User: A loop phenylalanine of sirohydrochlorin cobaltochelatase, from a Nitrospinota bacterium, meets both helices of my 73-residue minibinder.

Target: MSGLEKQLEFLDETPEDQVKTAVLLIGHGSRAQNANDALFRVVDHFQKAWPHRILKAAFLEISYPSIPEGIDLCVGEGSERIIVIPYFLFRGNHVAVDLPVFIKEGRRKYPDIDVILGPHLGFHPKMIEIVDERIQQVLDTLKYEENALP

Starting binder: SLSLEELKEFLEDEMELVMAYMAAYREEIAELAESGDDEEELAELQEDLEQMEQYYAMLQAAYQAVRARLASQ

Modelled complex:
Amino acid sequence: MSGLEKQLEFLDETPEDQVKTAVLLIGHGSRAQNANDALFRVVDHFQKAWPHRILKAAFLEISYPSIPEGIDLCVGEGSERIIVIPYFLFRGNHVAVDLPVFIKEGRRKYPDIDVILGPHLGFHPKMIEIVDERIQQVLDTLKYEENALP
Amino acid sequence: SLSLEELKEFLEDEMELVMAYMAAYREEIAELAESGDDEEELAELQEDLEQMEQYYAMLQAAYQAVRARLASQ
């Protein structure tokens, strides 16, 4: 299991917890249409790595699904807990204010669902460490295969 | 676990995402620098952009290694 897979597994249910948990990754949206499409493909890569997890994407601005719509999608999948994770979002005051508002609204709309703001991926030092570790694992595998093959 | 081809595709998609976000950060930085209204936000965006550039360089190195391995098959 890759380091990136292990980070998302940390946010998933535990044996003691057994709570059906979704992860909702939040992209910025708007002017970079290719970035919107790329976020969905990145989420698809994570979903392939964790086929039994609920992974969704939503956008802070302009693009479908909005954060409220993304929360609706997670609830529609039967989620009992939704961990909302900013993914390479601006760390400015607009994000710091807007995300808590969306979380509060989600909790109000779905009072029986735990809607939780998770760690900000992408700019968190742990994320950079995980990606670097994954790169080294791939490079080490390539070195092993070159040396081991007849 | 990812195959080499799956890892290549992930790296391509992640690099496209990060490149688009770096472009958006550069545009926002230019706008804030011209207006002068949000100096704290400007500094935070500049720090984020530097971290994205470092991350992008790491992605490129991994991508080149994966591409070389696939081409040798």

Reply: That is the target's Phe88. All structures and binding outcomes here are computed; none is measured. Each variant mutates the baseline, the best binder so far.

User: Binder Leu2 grazes target Glu5 and Arg134, while binder Tyr21 hydrogen-bonds to the target's His28 backbone and rests on its Phe88. Before I order leucine 2 to methionine with tyrosine 21 to aspartate, does the pair hurt binding?

Reply: Yes, predicted binding suffers, and the variant has no reliable placement. Aspartate probably cannot replace the ring's reach and packing, though either mutation could contribute.

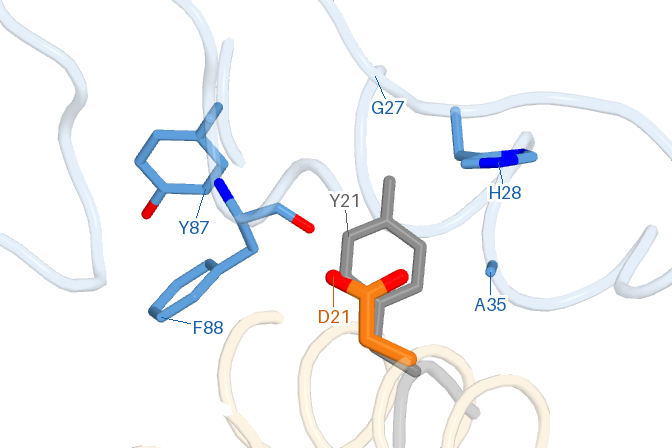
Tyrosine 21 to aspartate, overlaid on the earlier pose, with the old side chain gray, the new orange, and target residues including His28 and Phe88 blue. These views use one predicted model apiece and draw its polar contacts as dashes; some don't hold up in repeat predictions, and the text doesn't count them.

User: Binder Val18 also lies against target Phe88. Does valine 18 to aspartate compromise binding relative to the baseline?

Reply: Yes, it compromises predicted binding and leaves the pose uncertain. Burying a charge against an aromatic ring is probably costly.

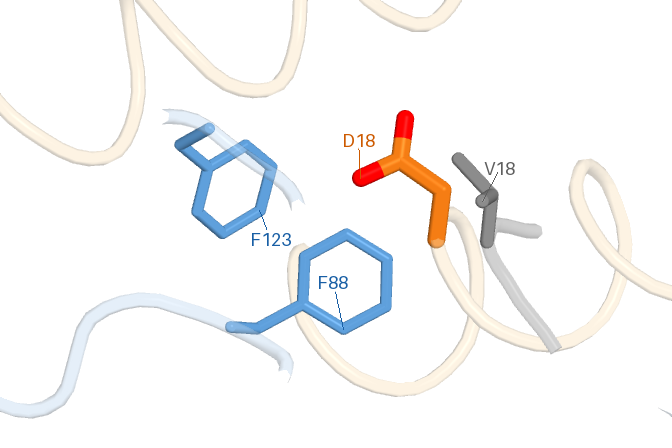
Valine 18 to aspartate, with target Phe88 and Phe123.

User: Binder Leu45 touches target Phe90. How does affinity change if leucine 45 to methionine accompanies tyrosine 21 to aspartate?

Reply: Predicted affinity falls, again without a dependable pose. Both variants lacking the tyrosine do worse, suggesting its contacts with target His28 and Phe88 matter.

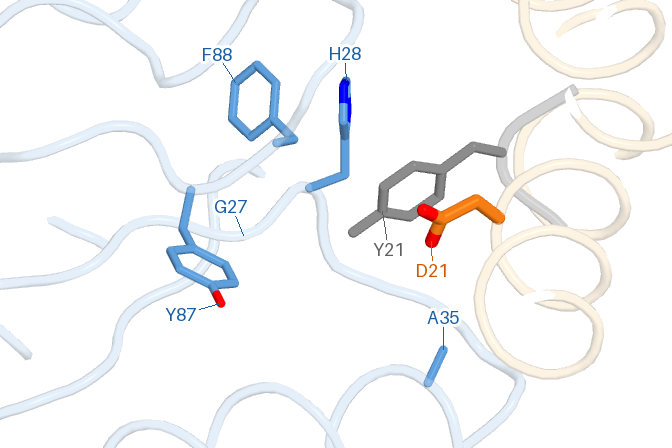
Tyrosine 21 to aspartate, with target His28, Tyr87 and Phe88.

User: Binder Glu16 touches target Ala38 and forms a salt bridge with Arg41; binder Gln51 skims target Phe123. Would glutamate 16 to alanine with glutamine 51 to methionine hurt?

Reply: Yes, modelled binding suffers, so the starting design remains the baseline. No clear pose emerges. Alanine may be too small to cover target Ala38, but the two effects cannot be separated.

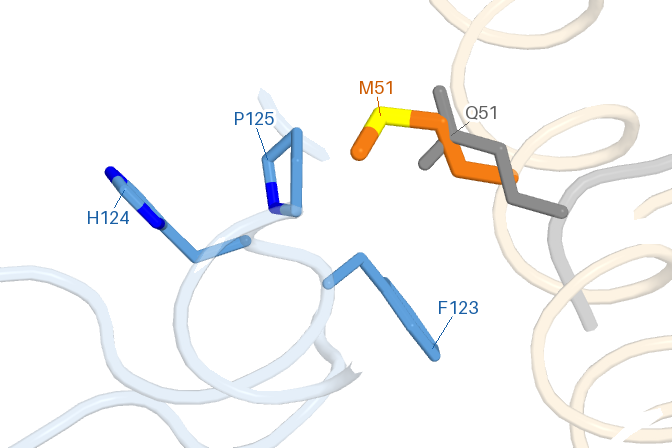
Glutamine 51 to methionine, with target Phe123, His124 and Pro125.

User: Binder Ala24 brushes target Phe90. Does glutamate 16 to isoleucine with alanine 24 to aspartate compromise binding?

Reply: No, it is a predicted improvement and becomes the baseline. Binder Ile16 gives up the salt bridge and lies against target Asn34 and Ala38, while binder Asp24 grazes target His28 and Ser30. Binder Asp13 and Leu17 lose packing against target His45 and Ala38, respectively. A branched hydrocarbon may cover this target helix better, though neither mutation is tested alone.

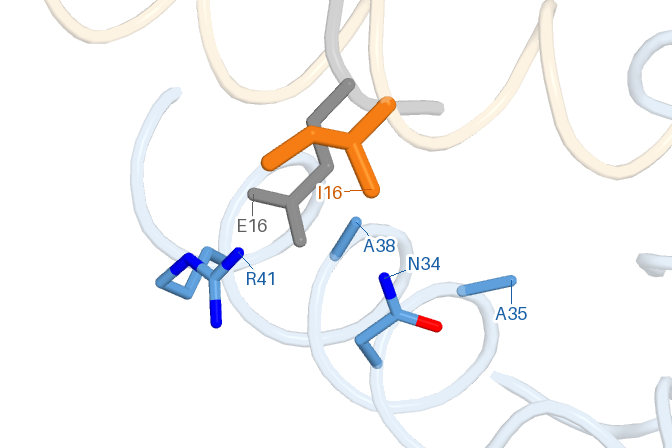
Glutamate 16 to isoleucine, with target Asn34, Ala38 and Arg41.

User: Binder Glu14 hydrogen-bonds to target Tyr87 and packs against it and Phe88. Describe the affinity change from glutamate 14 to leucine.

Reply: Predicted affinity holds steady, so glutamate stays. Leucine loses the hydrogen bond but still meets target Phe88, and binder Leu17 switches from target Tyr87 to Phe88. Nonpolar packing may offset the missing bond.

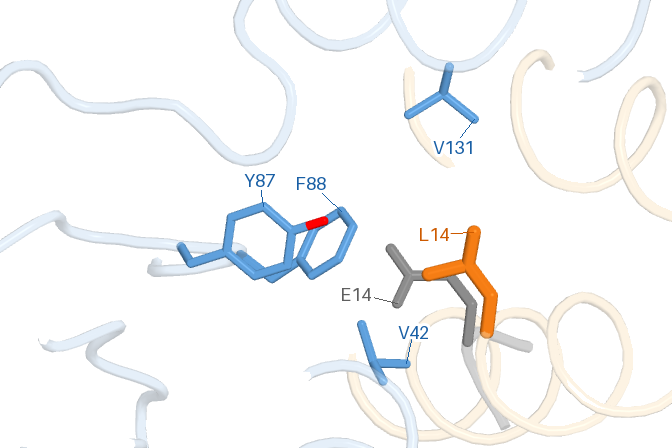
Glutamate 14 to leucine, with target Tyr87 and Phe88.

User: Binder Ser1 has no consistent partner, and Leu2 makes a backbone hydrogen bond to target Arg134. Before I order serine 1 to glycine with leucine 2 to methionine, do they hurt?

Reply: No, they are predicted to be essentially neutral, and neither is kept. The glycine brushes target Glu5, and the methionine's backbone bonds to that same residue. This loop probably cares little about side chains.

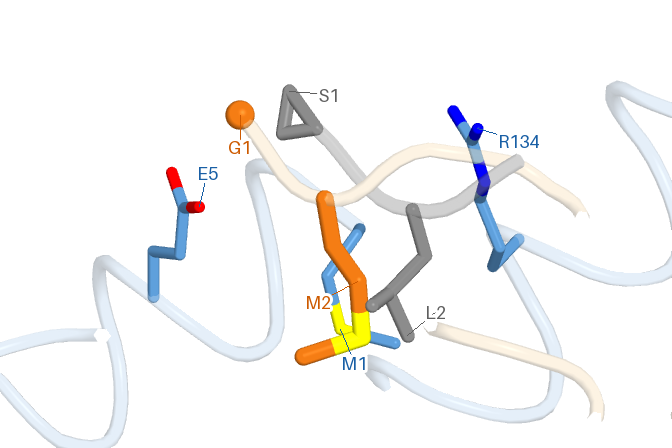
Serine 1 to glycine and leucine 2 to methionine, with target Met1, Glu5 and Arg134.

User: Binder Leu7 lightly touches target Arg134 and Val138, and binder Leu45 rests on target Phe90. Does leucine 7 to isoleucine with leucine 45 to methionine compromise binding?

Reply: No, the prediction roughly matches the baseline, which stands. Isoleucine settles against target Val138 and methionine against Phe90. These conservative swaps seem to preserve similar hydrophobic surfaces.

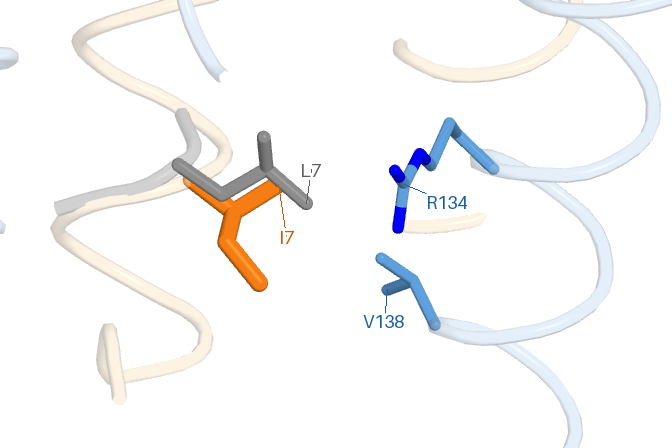
Leucine 7 to isoleucine, with target Arg134 and Val138.

User: Binder Glu44 skims target Gly92, and binder Arg69 leans on target Leu142. What follows from glutamate 44 to aspartate with arginine 69 to isoleucine?

Reply: Predicted affinity hardly moves, and neither is retained. Aspartate still skims target Gly92, while isoleucine meets target Leu139. Changes elsewhere may cancel: for example, binder Asp24 gains a hydrogen bond to target Ser30 as binder Ala62 loses packing against target Ile135.

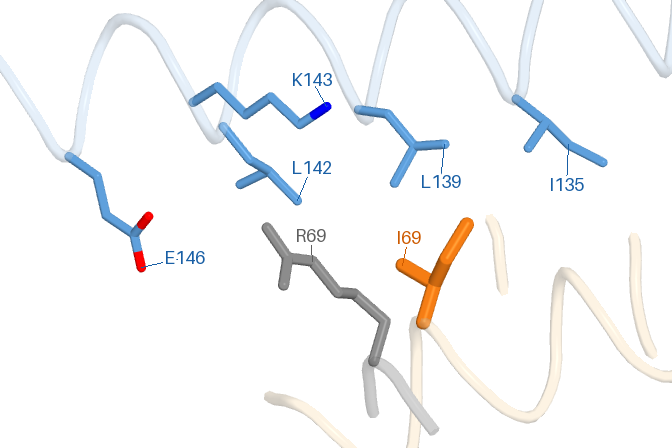
Arginine 69 to isoleucine, with target Leu139 and Leu142.

User: The baseline still bonds to target Arg134 through its Leu2 backbone and to target Tyr87 through its Glu14. Would leucine 2 to methionine with glutamate 14 to lysine hurt?

Reply: Yes, predicted binding suffers badly, with no trustworthy pose, and both are dropped. The methionine is tolerated in another variant, so lysine is the likelier cause. Since leucine is acceptable at position 14, the trouble may be the positive charge more than the lost hydrogen bond.

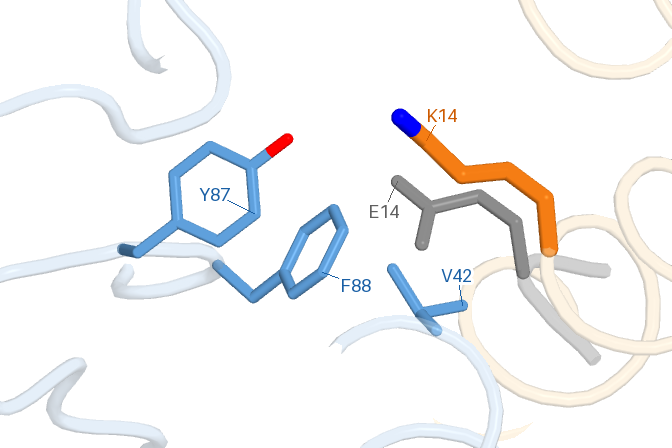
Glutamate 14 to lysine, with target Val42, Tyr87 and Phe88.

User: Binder Glu9 just reaches target His45, and binder Glu47 has no lasting contact. Does glutamate 9 to arginine with glutamate 47 to glutamine compromise binding?

Reply: No, modelled binding is about level, so the baseline stays. Both new side chains remain peripheral, which probably explains the tolerance, although binder Asp13 regains packing against target His45.

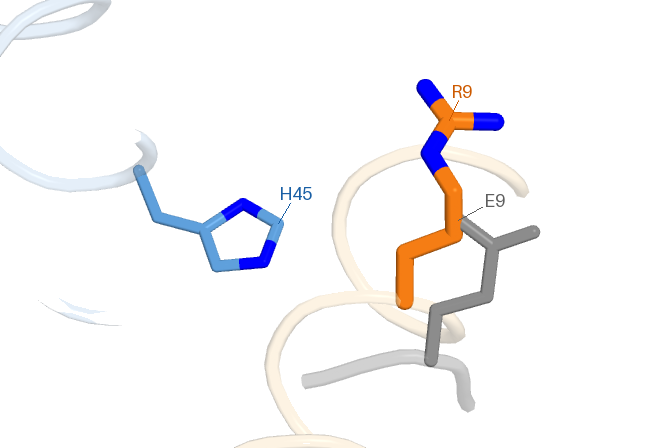
Glutamate 9 to arginine, with target His45.

User: Binder Tyr25 hydrogen-bonds to the target's Phe90 backbone and touches its Phe90 and Phe123. Binder Tyr55 contacts target Phe88, Met127 and Val131. Describe the effect of tyrosine 25 to glutamate with tyrosine 55 to threonine.

Reply: Predicted affinity rises, and both join the baseline. Glutamate grazes target Arg91, threonine keeps target Phe88, and the binder repositions. Its Leu17 gains packing against target Phe88, its Asp24 bonds to target Ser30, and its Asp48 trades a salt bridge with target Arg91 for packing against Phe90. Removing bulky rings may let the helices seat better, but neither mutation can take sole credit.

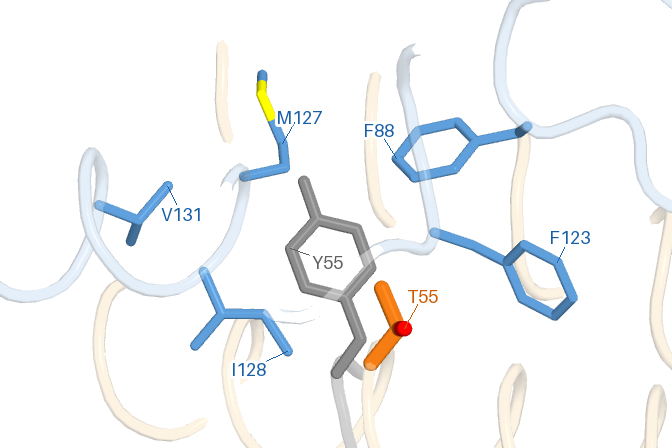
Tyrosine 55 to threonine, with target Phe88, Met127 and Val131.

User: Binder Leu17 sits among target Ala35, Leu39, Tyr87 and Phe88. Before I put leucine 17 to isoleucine on the order sheet, does it hurt?

Reply: No, it actually helps predicted binding and is carried forward. Isoleucine contacts target Ala38, Leu39 and Phe88, so branching nearer the backbone may fit this hydrophobic patch better. Distant gains may contribute too: binder Leu2 and Glu6 engage target Lys48, and binder Leu4 reaches target Ile135.

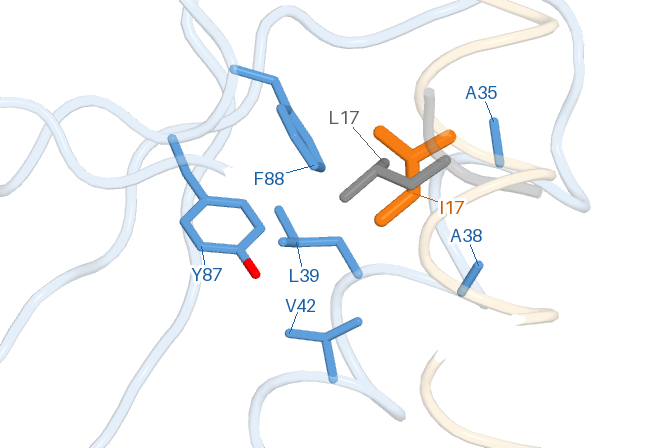
Leucine 17 to isoleucine, with target Ala38, Leu39 and Phe88.

User: Binder Ala20 brushes target Ser30, Ala32 and Ala35; binder Ala57 has no regular partner. Does alanine 20 to leucine with alanine 57 to asparagine compromise binding?

Reply: Yes, the predicted loss is severe, and both alanines stay. The variant cannot be placed reliably. Leucine plausibly overcrowds a close approach to the target, though asparagine could also weaken the binder's second helix.

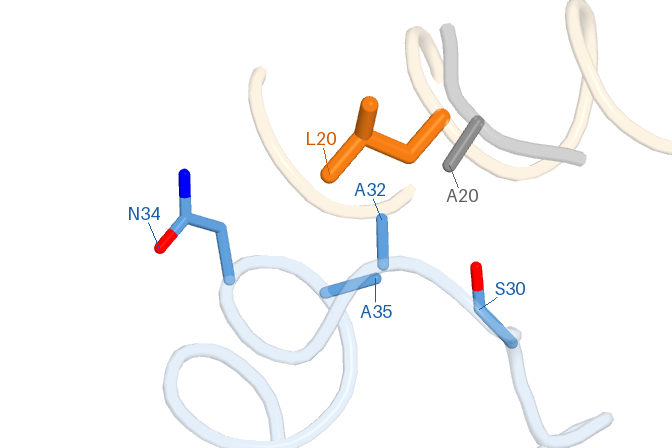
Alanine 20 to leucine, with target Ser30, Ala32 and Ala35.

User: Binder Phe10 presses against target Val42, His45 and Phe46. How does affinity respond to phenylalanine 10 to leucine?

Reply: Predicted affinity rises, making this the baseline. Leucine keeps the same partners while the pose shifts. Binder Leu59 reaches target Phe88, and the recently gained contacts with target Lys48 and Ile135 disappear. A smaller hydrophobic side chain may allow a better overall fit.

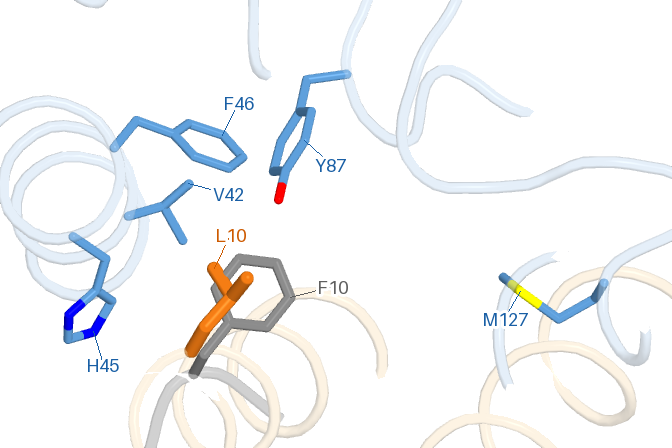
Phenylalanine 10 to leucine, with target Val42, His45 and Phe46.

User: Binder Leu10 now covers that patch, and binder Val18 still touches target Phe88. Would leucine 10 to glutamine with valine 18 to alanine hurt?

Reply: Yes, predicted binding suffers greatly, and neither is kept. Glutamine retains only target His45, and alanine makes no stable contact. Binder Ile17 gains packing against target Phe88, but losses include binder Asp13's hydrogen bond to target His45 and binder Glu27's salt bridge to target Arg31. Reduced hydrophobic coverage is the likely cause, with each mutation's share unknown.

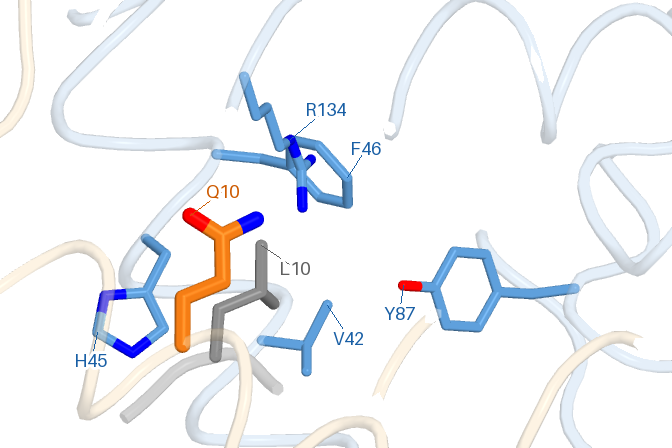
Leucine 10 to glutamine, with target Val42, His45 and Phe46.

User: Which design comes out best, and what does this target want?

Reply: The best carries Leu10, Ile16, Ile17, Asp24, Glu25 and Thr55. It is predicted to bind far better than the start, with a confidently modelled interface.

Its sequence: SLSLEELKELLEDEMIIVMAYMADEREEIAELAESGDDEEELAELQEDLEQMEQTYAMLQAAYQAVRARLASQ

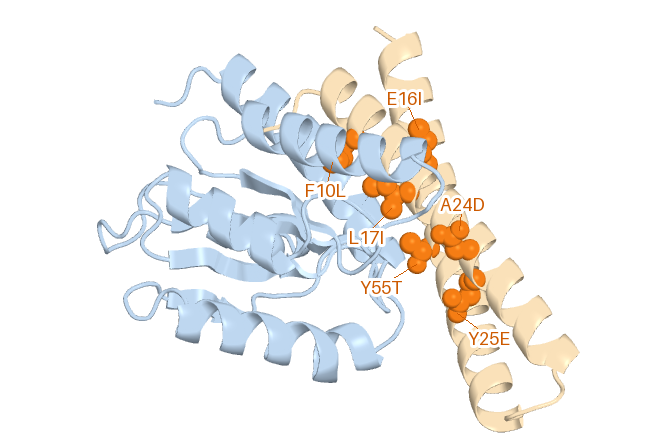
The final complex, with the target pale blue, the binder pale orange and side chains that differ from the start as orange spheres.

The predictions favor a hydrophobic face on the binder's first helix: Leu10 against target Val42, His45 and Phe46, and isoleucines at 16 and 17 around target Ala38. Binder Val18 and Tyr21 surround target Phe88, joined by Thr55 and Leu59 from the binder's second helix, and the tyrosine also bonds to the target's His28 backbone.

Around this core, the favored design pairs acids with target arginines: binder Asp13 with Arg41, Glu14 with Arg134, Glu27 with Arg31, and Glu25 and Glu28 with Arg91. Binder Asp24 bonds to target Ser30. Support for the mutations at 16, 24, 25 and 55 comes only from pairs.

The predictions argue against aspartate at binder position 18 and, less directly, against aspartate at 21, lysine at 14, bulk at 20, and glutamine at 10 combined with alanine at 18.